# Substitutions in a nanobody against an integrase DNA-binding domain protein

The target is an integrase DNA-binding domain-containing protein from Sphingomonadales, possibly a single domain of it, and the binder is a nanobody (VHH).

Target sequence: MPLKELEVRYASRRSKDYKLGDGGGLYLLVRPTGSRLWRMKYRFDGKEKLLSFGRYPEVTLAEARLRRAEAKLALARGEDPGPRAAVL

Starting nanobody: QVQLQESGGGLVQAGGSLRLSCTTSGFISSRSPISWFRQAPGEEREFVGVISWSSGNTDYADSVKGRFTISRDNAKNTFYLQMNSLKTEDTAVYYCARRLGLPLGSYLTVWGQGTQVTVSS

Predicted starting complex, target first:
């Protein structure tokens, strides 16, 4: 079920990490420190991997979704969207 | 400066079709993908689809697969969103967007101003 802005904005810290999923491998990681970090789980060459898209609120929900879309395109081309947040 | 401008929005009956345009201007050296998003009243911007600059590969949200198609015209620096079999739930402001690389490894996300699509029953 896709996230709503209010869910992201008011995601409060807990004693352990927890995740709020947006689908397609994208989720918000909420750390015990209160940090809210955008991550995307994906597979490449048979391995499960993670992308880091940055911190909410500097990276908004819309921005994270845009970055997910770009990563999925790279995967469709047989390219690993990881090790670089490539600057074009 | 890079700018994105959407056009082609309007009122259309359910089951109808509409084609939106996204024209890019300014610094055309960017080769980043073009994405379409939409925002219904009271909702967040929702991903619709994306097209690769170089390969033309596309990907779409499940809600629009088989009904919407993204294409491009390299000669006109224009990208299109063809929307077929429109439903009232497709009513939204549609935006195109692109990430552009900046010096020193940073980037800028550019959004257009949006174009309204209203699907009546």
């Amino acid at each position: 079920m896709p996230l709503k802005e209010l869910e992201v904005r008011y995601a409060s810290r807990r004693s352990k990490d927890y995740k709020l999923g947006d689908g397609g491998g994208l989720y918000l990681l909420v750390r015990p420190t209160g940090s809210r970090l955008w991550r995307m789980k994906y597979r490449f060459d048979g391995k499960e991997k993670l992308l880091s898209f940055g911190r909410y609120p500097e990276v908004t929900l819309a921005e994270a979704r845009l970055r997910r879309a770009e990563a999925k395109l790279a995967l469709a081309r047989g390219e690993d969207p990881g090790p670089r947040a490539a600057v074009l | 400066q890079v700018q994105l401008q959407e056009s082609g929005g309007g009122l259309v009956q359910a089951g109808g079709s509409l084609r939106l345009s996204c024209t890019t201007s300014g610094f055309i050296s960017s080769r980043s993908p073009i994405s379409w998003f939409r925002q219904a009243p009271g909702e967040e911007r929702e991903f619709v689809g994306v097209i690769s600059w170089s390969s033309g590969n596309t990907d779409y949200a499940d809600s629009v697969k088989g009904r919407f198609t993204i294409s491009r015209d390299n000669a006109k620096n224009t990208f299109y969103l063809q929307m077929n079999s429109l439903k009232t739930e497709d009513t939204a402001v549609y935006y195109c967007a692109r990430r552009l690389g900046l010096p020193l490894g940073s980037y800028l996300t550019v959004w257009g101003q949006g174009t309204q699509v209203t699907v009546s029953s």

All structures and outcomes here are computed predictions, and none has been checked by experiment. Residues are numbered sequentially along each chain, without an antibody numbering scheme.

The site is mostly helical. The target's nonpolar A62, L66, A69 and L73 lie among its acidic E63 and E70 and its basic R65 and R67. The starting nanobody meets this surface with its three complementarity-determining loops (CDR1 to CDR3) and with framework residues such as F37 and F47. It serves as the first running best.

## Round 1: R to L at position 99 and Y to I at position 107

Both positions are in CDR3. R99 forms salt bridges with the target's E63 and E70 and rests against L66 and R67, while Y107 hydrogen-bonds to target R67. The predicted binding outcome for the pair, with the running best as the point of comparison, is a loss.

The variant cannot be placed reliably on the target. Leucine and isoleucine side chains form neither salt bridges nor hydrogen bonds, a likely cause, although the two effects cannot be separated here.

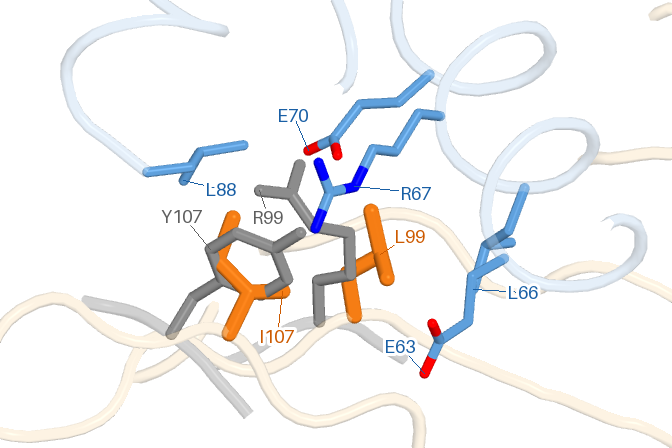
R to L at position 99 and Y to I at position 107 near target E63, R67 and E70, with old side chains gray, new ones orange and target residues blue. The close-ups each come from a single predicted structure, whose polar contacts are dashed; the text goes by what most predictions agree on, which may be fewer bonds.

## Round 2: P to L at position 33 and T to I at position 58

P33, in CDR1, lies against the target's E70 and L73, and T58, in CDR2, only grazes L73. Predicted binding, given these substitutions, rises, and both are carried forward.

L33 touches E70 but leaves L73, and I58 stays peripheral. The pose shifts: binder F37 moves from target R65 to A62, and binder F47 picks up R65. Binder E44 gains a salt bridge with target R9, while binder E43 loses one with target K4. This reseating may explain the gain, but neither substitution can be credited alone.

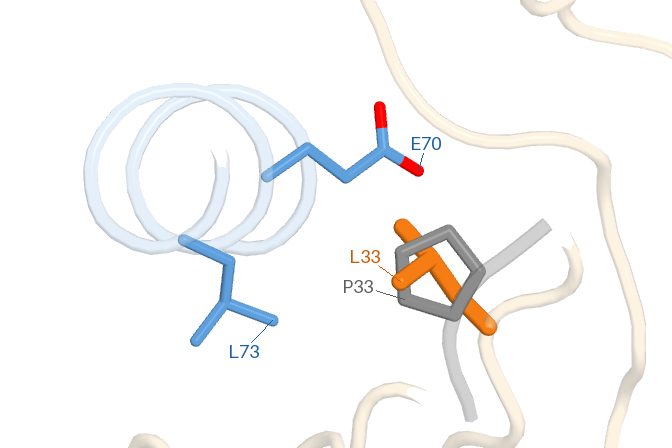
P to L at position 33, with target E70 and L73.

## Round 3: R to P at position 99 and Y to K at position 107

In the new running best, R99 still pairs with the target's E63 and E70, and Y107 leans on target R67. Once proline and lysine are in the sequence, affinity is expected to be much lower.

No dependable pose emerges. Proline removes the charge at 99 and constrains the loop, while lysine may be repelled by R67. Either could contribute.

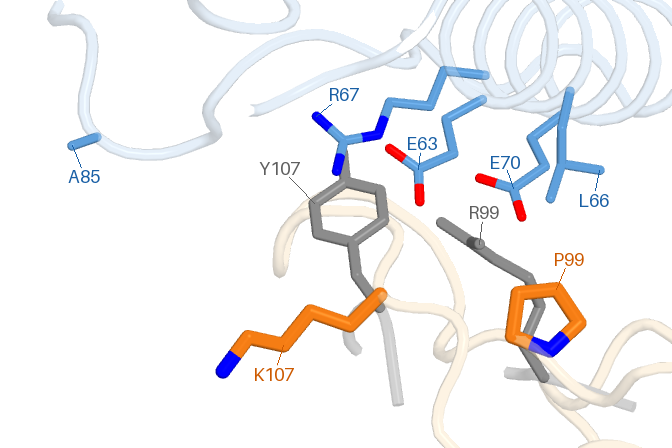
R to P at position 99 and Y to K at position 107, with target E63, L66, R67 and E70.

## Round 4: L to R at position 33

The binder's L33 sits against the target's E70. Compared with the running best, the computed outcome for arginine is a large loss.

A salt bridge with E70 looks plausible on paper, yet the variant has no well-defined placement. Perhaps the charged group cannot be accommodated so near the target's nonpolar L73.

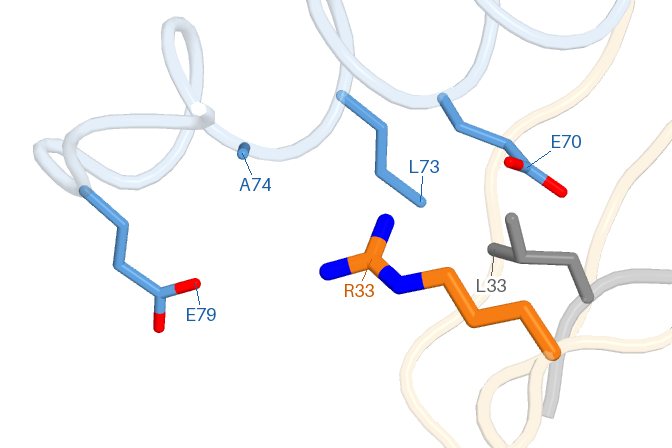
L to R at position 33, with target E70, L73, A74 and E79.

## Round 5: S to F at position 35

S35, in CDR1, makes only glancing contact with the target's L66. Modelled binding, given phenylalanine here, drops sharply.

The complex is too uncertain to assign contacts. A bulky ring probably does not fit where serine does: a residue that hardly touches the target need not have free space around it.

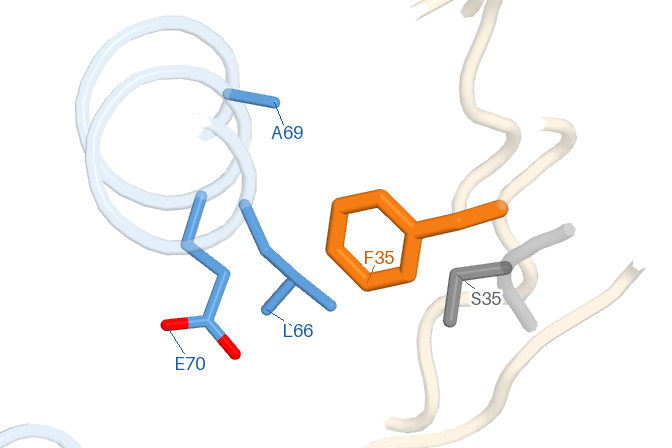
S to F at position 35, with target L66, A69 and E70.

## Round 6: R to L at position 99

R99, which bridges the target's E63 and E70 and touches L66, now changes alone. With leucine in the sequence, predicted affinity is much lower.

There is no trustworthy pose. This substitution is therefore damaging without any change at 107, presumably because leucine offers nothing to the two carboxylates.

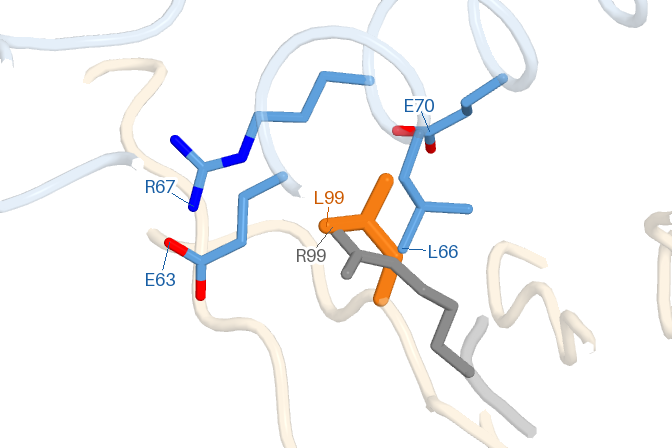
R to L at position 99, with target E63, L66, R67 and E70.

## Round 7: N to Y at position 57

N57, in CDR2, brushes the target's L73 and A76. The predicted outcome for tyrosine, set against the running best, is a large loss.

Y57 packs against target K72 and L73, and the pose shifts so that binder L33 and S52 also reach L73. However, binder F47 loses target L66 and A69, and binder V50 loses L66. The added contacts at the edge seem to cost more valuable packing at the centre.

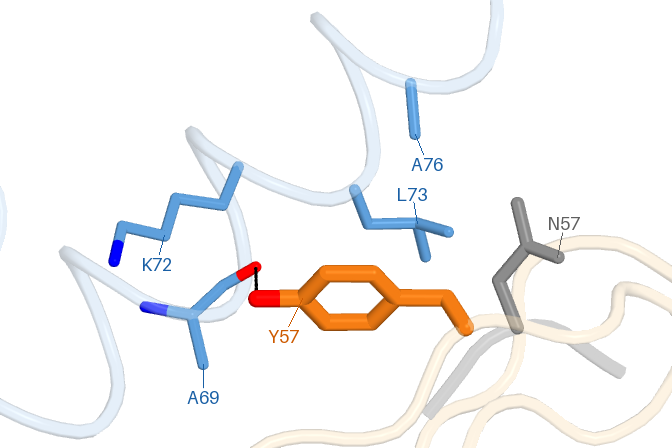
N to Y at position 57, with target A69, K72, L73 and A76.

## Round 8: R to F at position 99

Besides its salt bridges, R99 makes nonpolar contact with the target's L66. Computed binding, given phenylalanine, falls steeply.

The variant finds no convincing orientation. A ring might cover L66, but bulk apparently cannot replace charge pairing with E63 and E70.

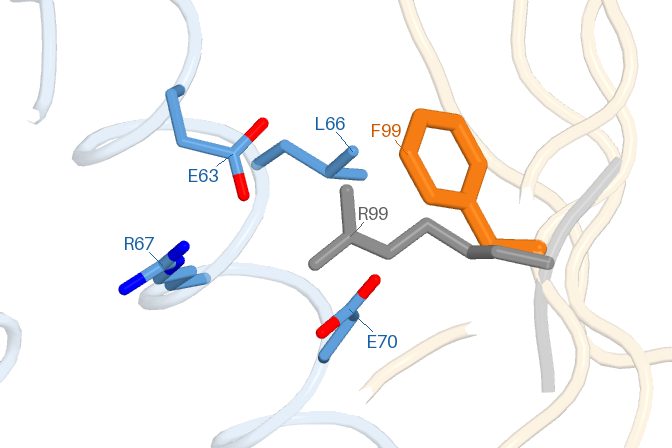
R to F at position 99, with the variant laid onto the earlier design's pose beside target E63, L66, R67 and E70.

## Round 9: V to T at position 50

V50, in CDR2, nestles against the target's L66 and L73. Once threonine takes its place, affinity is predicted to be much lower.

The binding mode becomes uncertain. Threonine is nearly the same shape as valine, with a hydroxyl replacing a methyl, so the likely cost is burying a polar group among leucines.

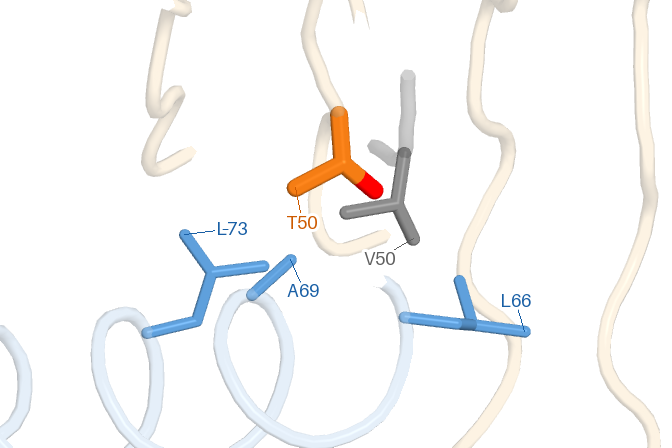
V to T at position 50, with target L66, A69 and L73.

## Round 10: R to N at position 99

R99 reaches both E63 and E70 on the target, though it also lies close to the like-charged R67. Relative to the running best, the modelled outcome for asparagine is a large loss.

No reliable complex is obtained. Asparagine is polar but short and neutral, and any relief from repulsion by R67 appears too small to make up for the salt bridges.

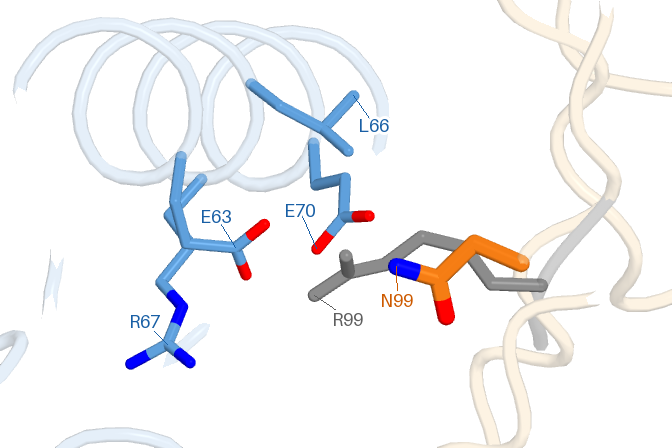
R to N at position 99, with the variant laid onto the earlier design's pose beside target E63, L66, R67 and E70.

## Round 11: P to E at position 103

P103, in CDR3, has no lasting contact with the target. Predicted binding, given glutamate, rises, and E103 joins L33 and I58 in the running best.

E103 has no steady partner either, so contacts do not explain the gain. Altered loop conformation and longer-range electrostatics are both possibilities.

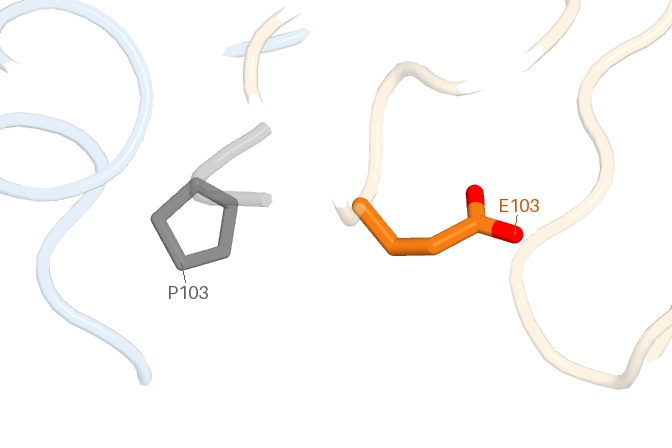
P to E at position 103, with the old binder laid onto the new pose and no target residue close enough to draw.

## Round 12: R to N at position 99, alongside E103

With E103 in the loop, R99 keeps its salt bridges to the target's E63 and E70 and its contact with L66. Once asparagine is in this sequence, expected affinity is much lower.

Again the pose is unresolved. The change at 103 does not seem to lessen the dependence on arginine.

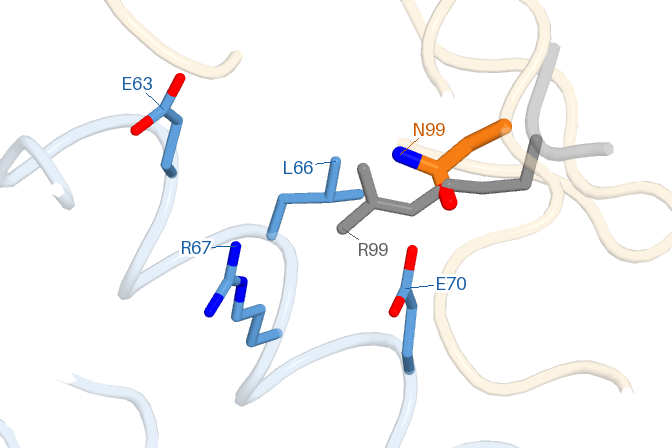
R to N at position 99, with target E63, L66, R67 and E70.

## Round 13: L to Q at position 102 and Y to E at position 107

In CDR3, L102 rests on the target's E70 and Y107 on its R67. The predicted outcome for the pair, compared with the running best, is a large loss.

E107 forms a salt bridge with R67, but Q102 makes no stable contact, and binder R99 loses its bridge to target E63. The new ion pair may be worth less than the interactions given up, though neither substitution is tested alone.

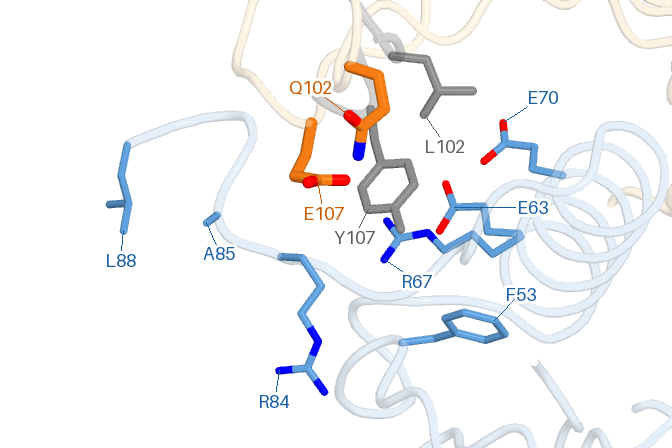
L to Q at position 102 and Y to E at position 107, with target residues including E63, R67 and E70.

## Round 14: L to M at position 33

L33, in CDR1, contacts the target's E70. Computed binding, given methionine, rises, and M33 is carried forward.

M33 keeps E70 and also reaches target L73. Its flexible, unbranched chain probably fits here without the charge that arginine brings. The original proline also touches both residues, so the quality of the fit may matter as much as the partners.

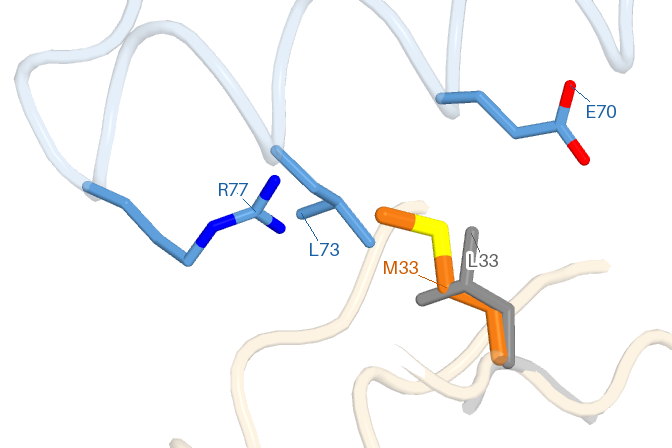
L to M at position 33, with target E70, L73 and R77.

## Round 15: E to G at position 103

In the running best, E103 just skims the target's R84. With glycine in the sequence, modelled affinity is lower, so E103 stays.

G103 has no steady contact, and the pose shifts. Binder R99 loses its bridge to target E63 and presses against R67, binder L102 leaves target E70, and binder Y107 moves from target R67 to L88. Since glutamate outperforms both rigid proline and flexible glycine, it may help position the rest of CDR3.

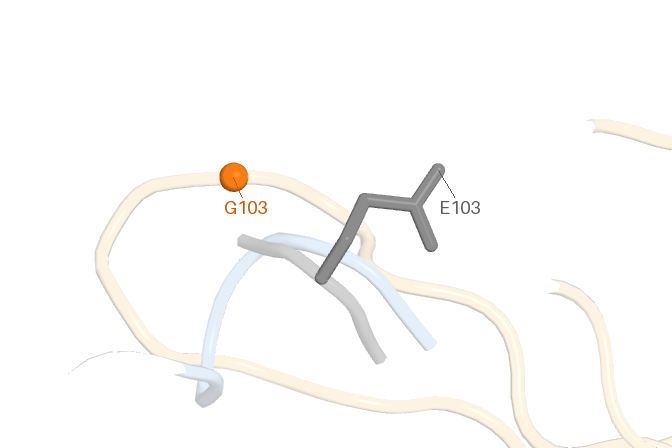
E to G at position 103, with the old binder laid onto the new pose and no target residue close enough to draw.

## Round 16: V to A at position 50

V50 now lies against the target's L66 and A69. The computed outcome for alanine, with the running best as the reference, is a large loss.

The variant has no clear pose. Alanine probably leaves a gap, and together with the threonine result this suggests that position 50 needs both volume and nonpolar character.

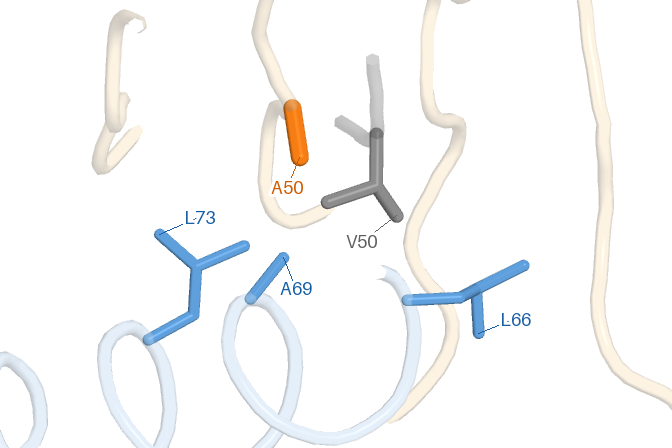
V to A at position 50, with target L66, A69 and L73.

## The resulting design

The best design overall comes from round 14 and is predicted to bind far better than the start. Its net substitutions are P to M at position 33, T to I at position 58 and P to E at position 103.

Final sequence: QVQLQESGGGLVQAGGSLRLSCTTSGFISSRSMISWFRQAPGEEREFVGVISWSSGNIDYADSVKGRFTISRDNAKNTFYLQMNSLKTEDTAVYYCARRLGLELGSYLTVWGQGTQVTVSS

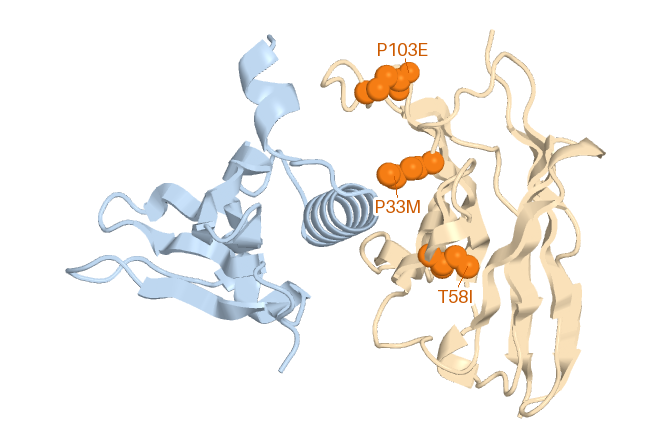
The whole final complex, with the target pale blue, the binder pale orange and the side chains that differ from the start as orange spheres.

## What this target wants from a binder

The predictions favor arginine at binder position 99, bridging the target's E63 and E70. Leucine, phenylalanine and asparagine each fare far worse there. They also favor a nonpolar centre, where the binder's F37, F47 and V50 together cover the target's A62, L66 and A69, although the two phenylalanines are never varied. At position 33, methionine is preferred to leucine, and arginine is disfavored.

In CDR3, the favored design keeps L102 against target E70 and Y107 against target R67, with glutamate at 103 apparently helping indirectly. Further modelled salt bridges, whose importance is untested, link binder R31, E44 and D59 to target E79, R9 and K72, respectively.

The predictions argue against a smaller or polar side chain at 50, against aromatic bulk at 35 or 57, and against new contacts that come at the expense of the central packing or the salt bridges of R99.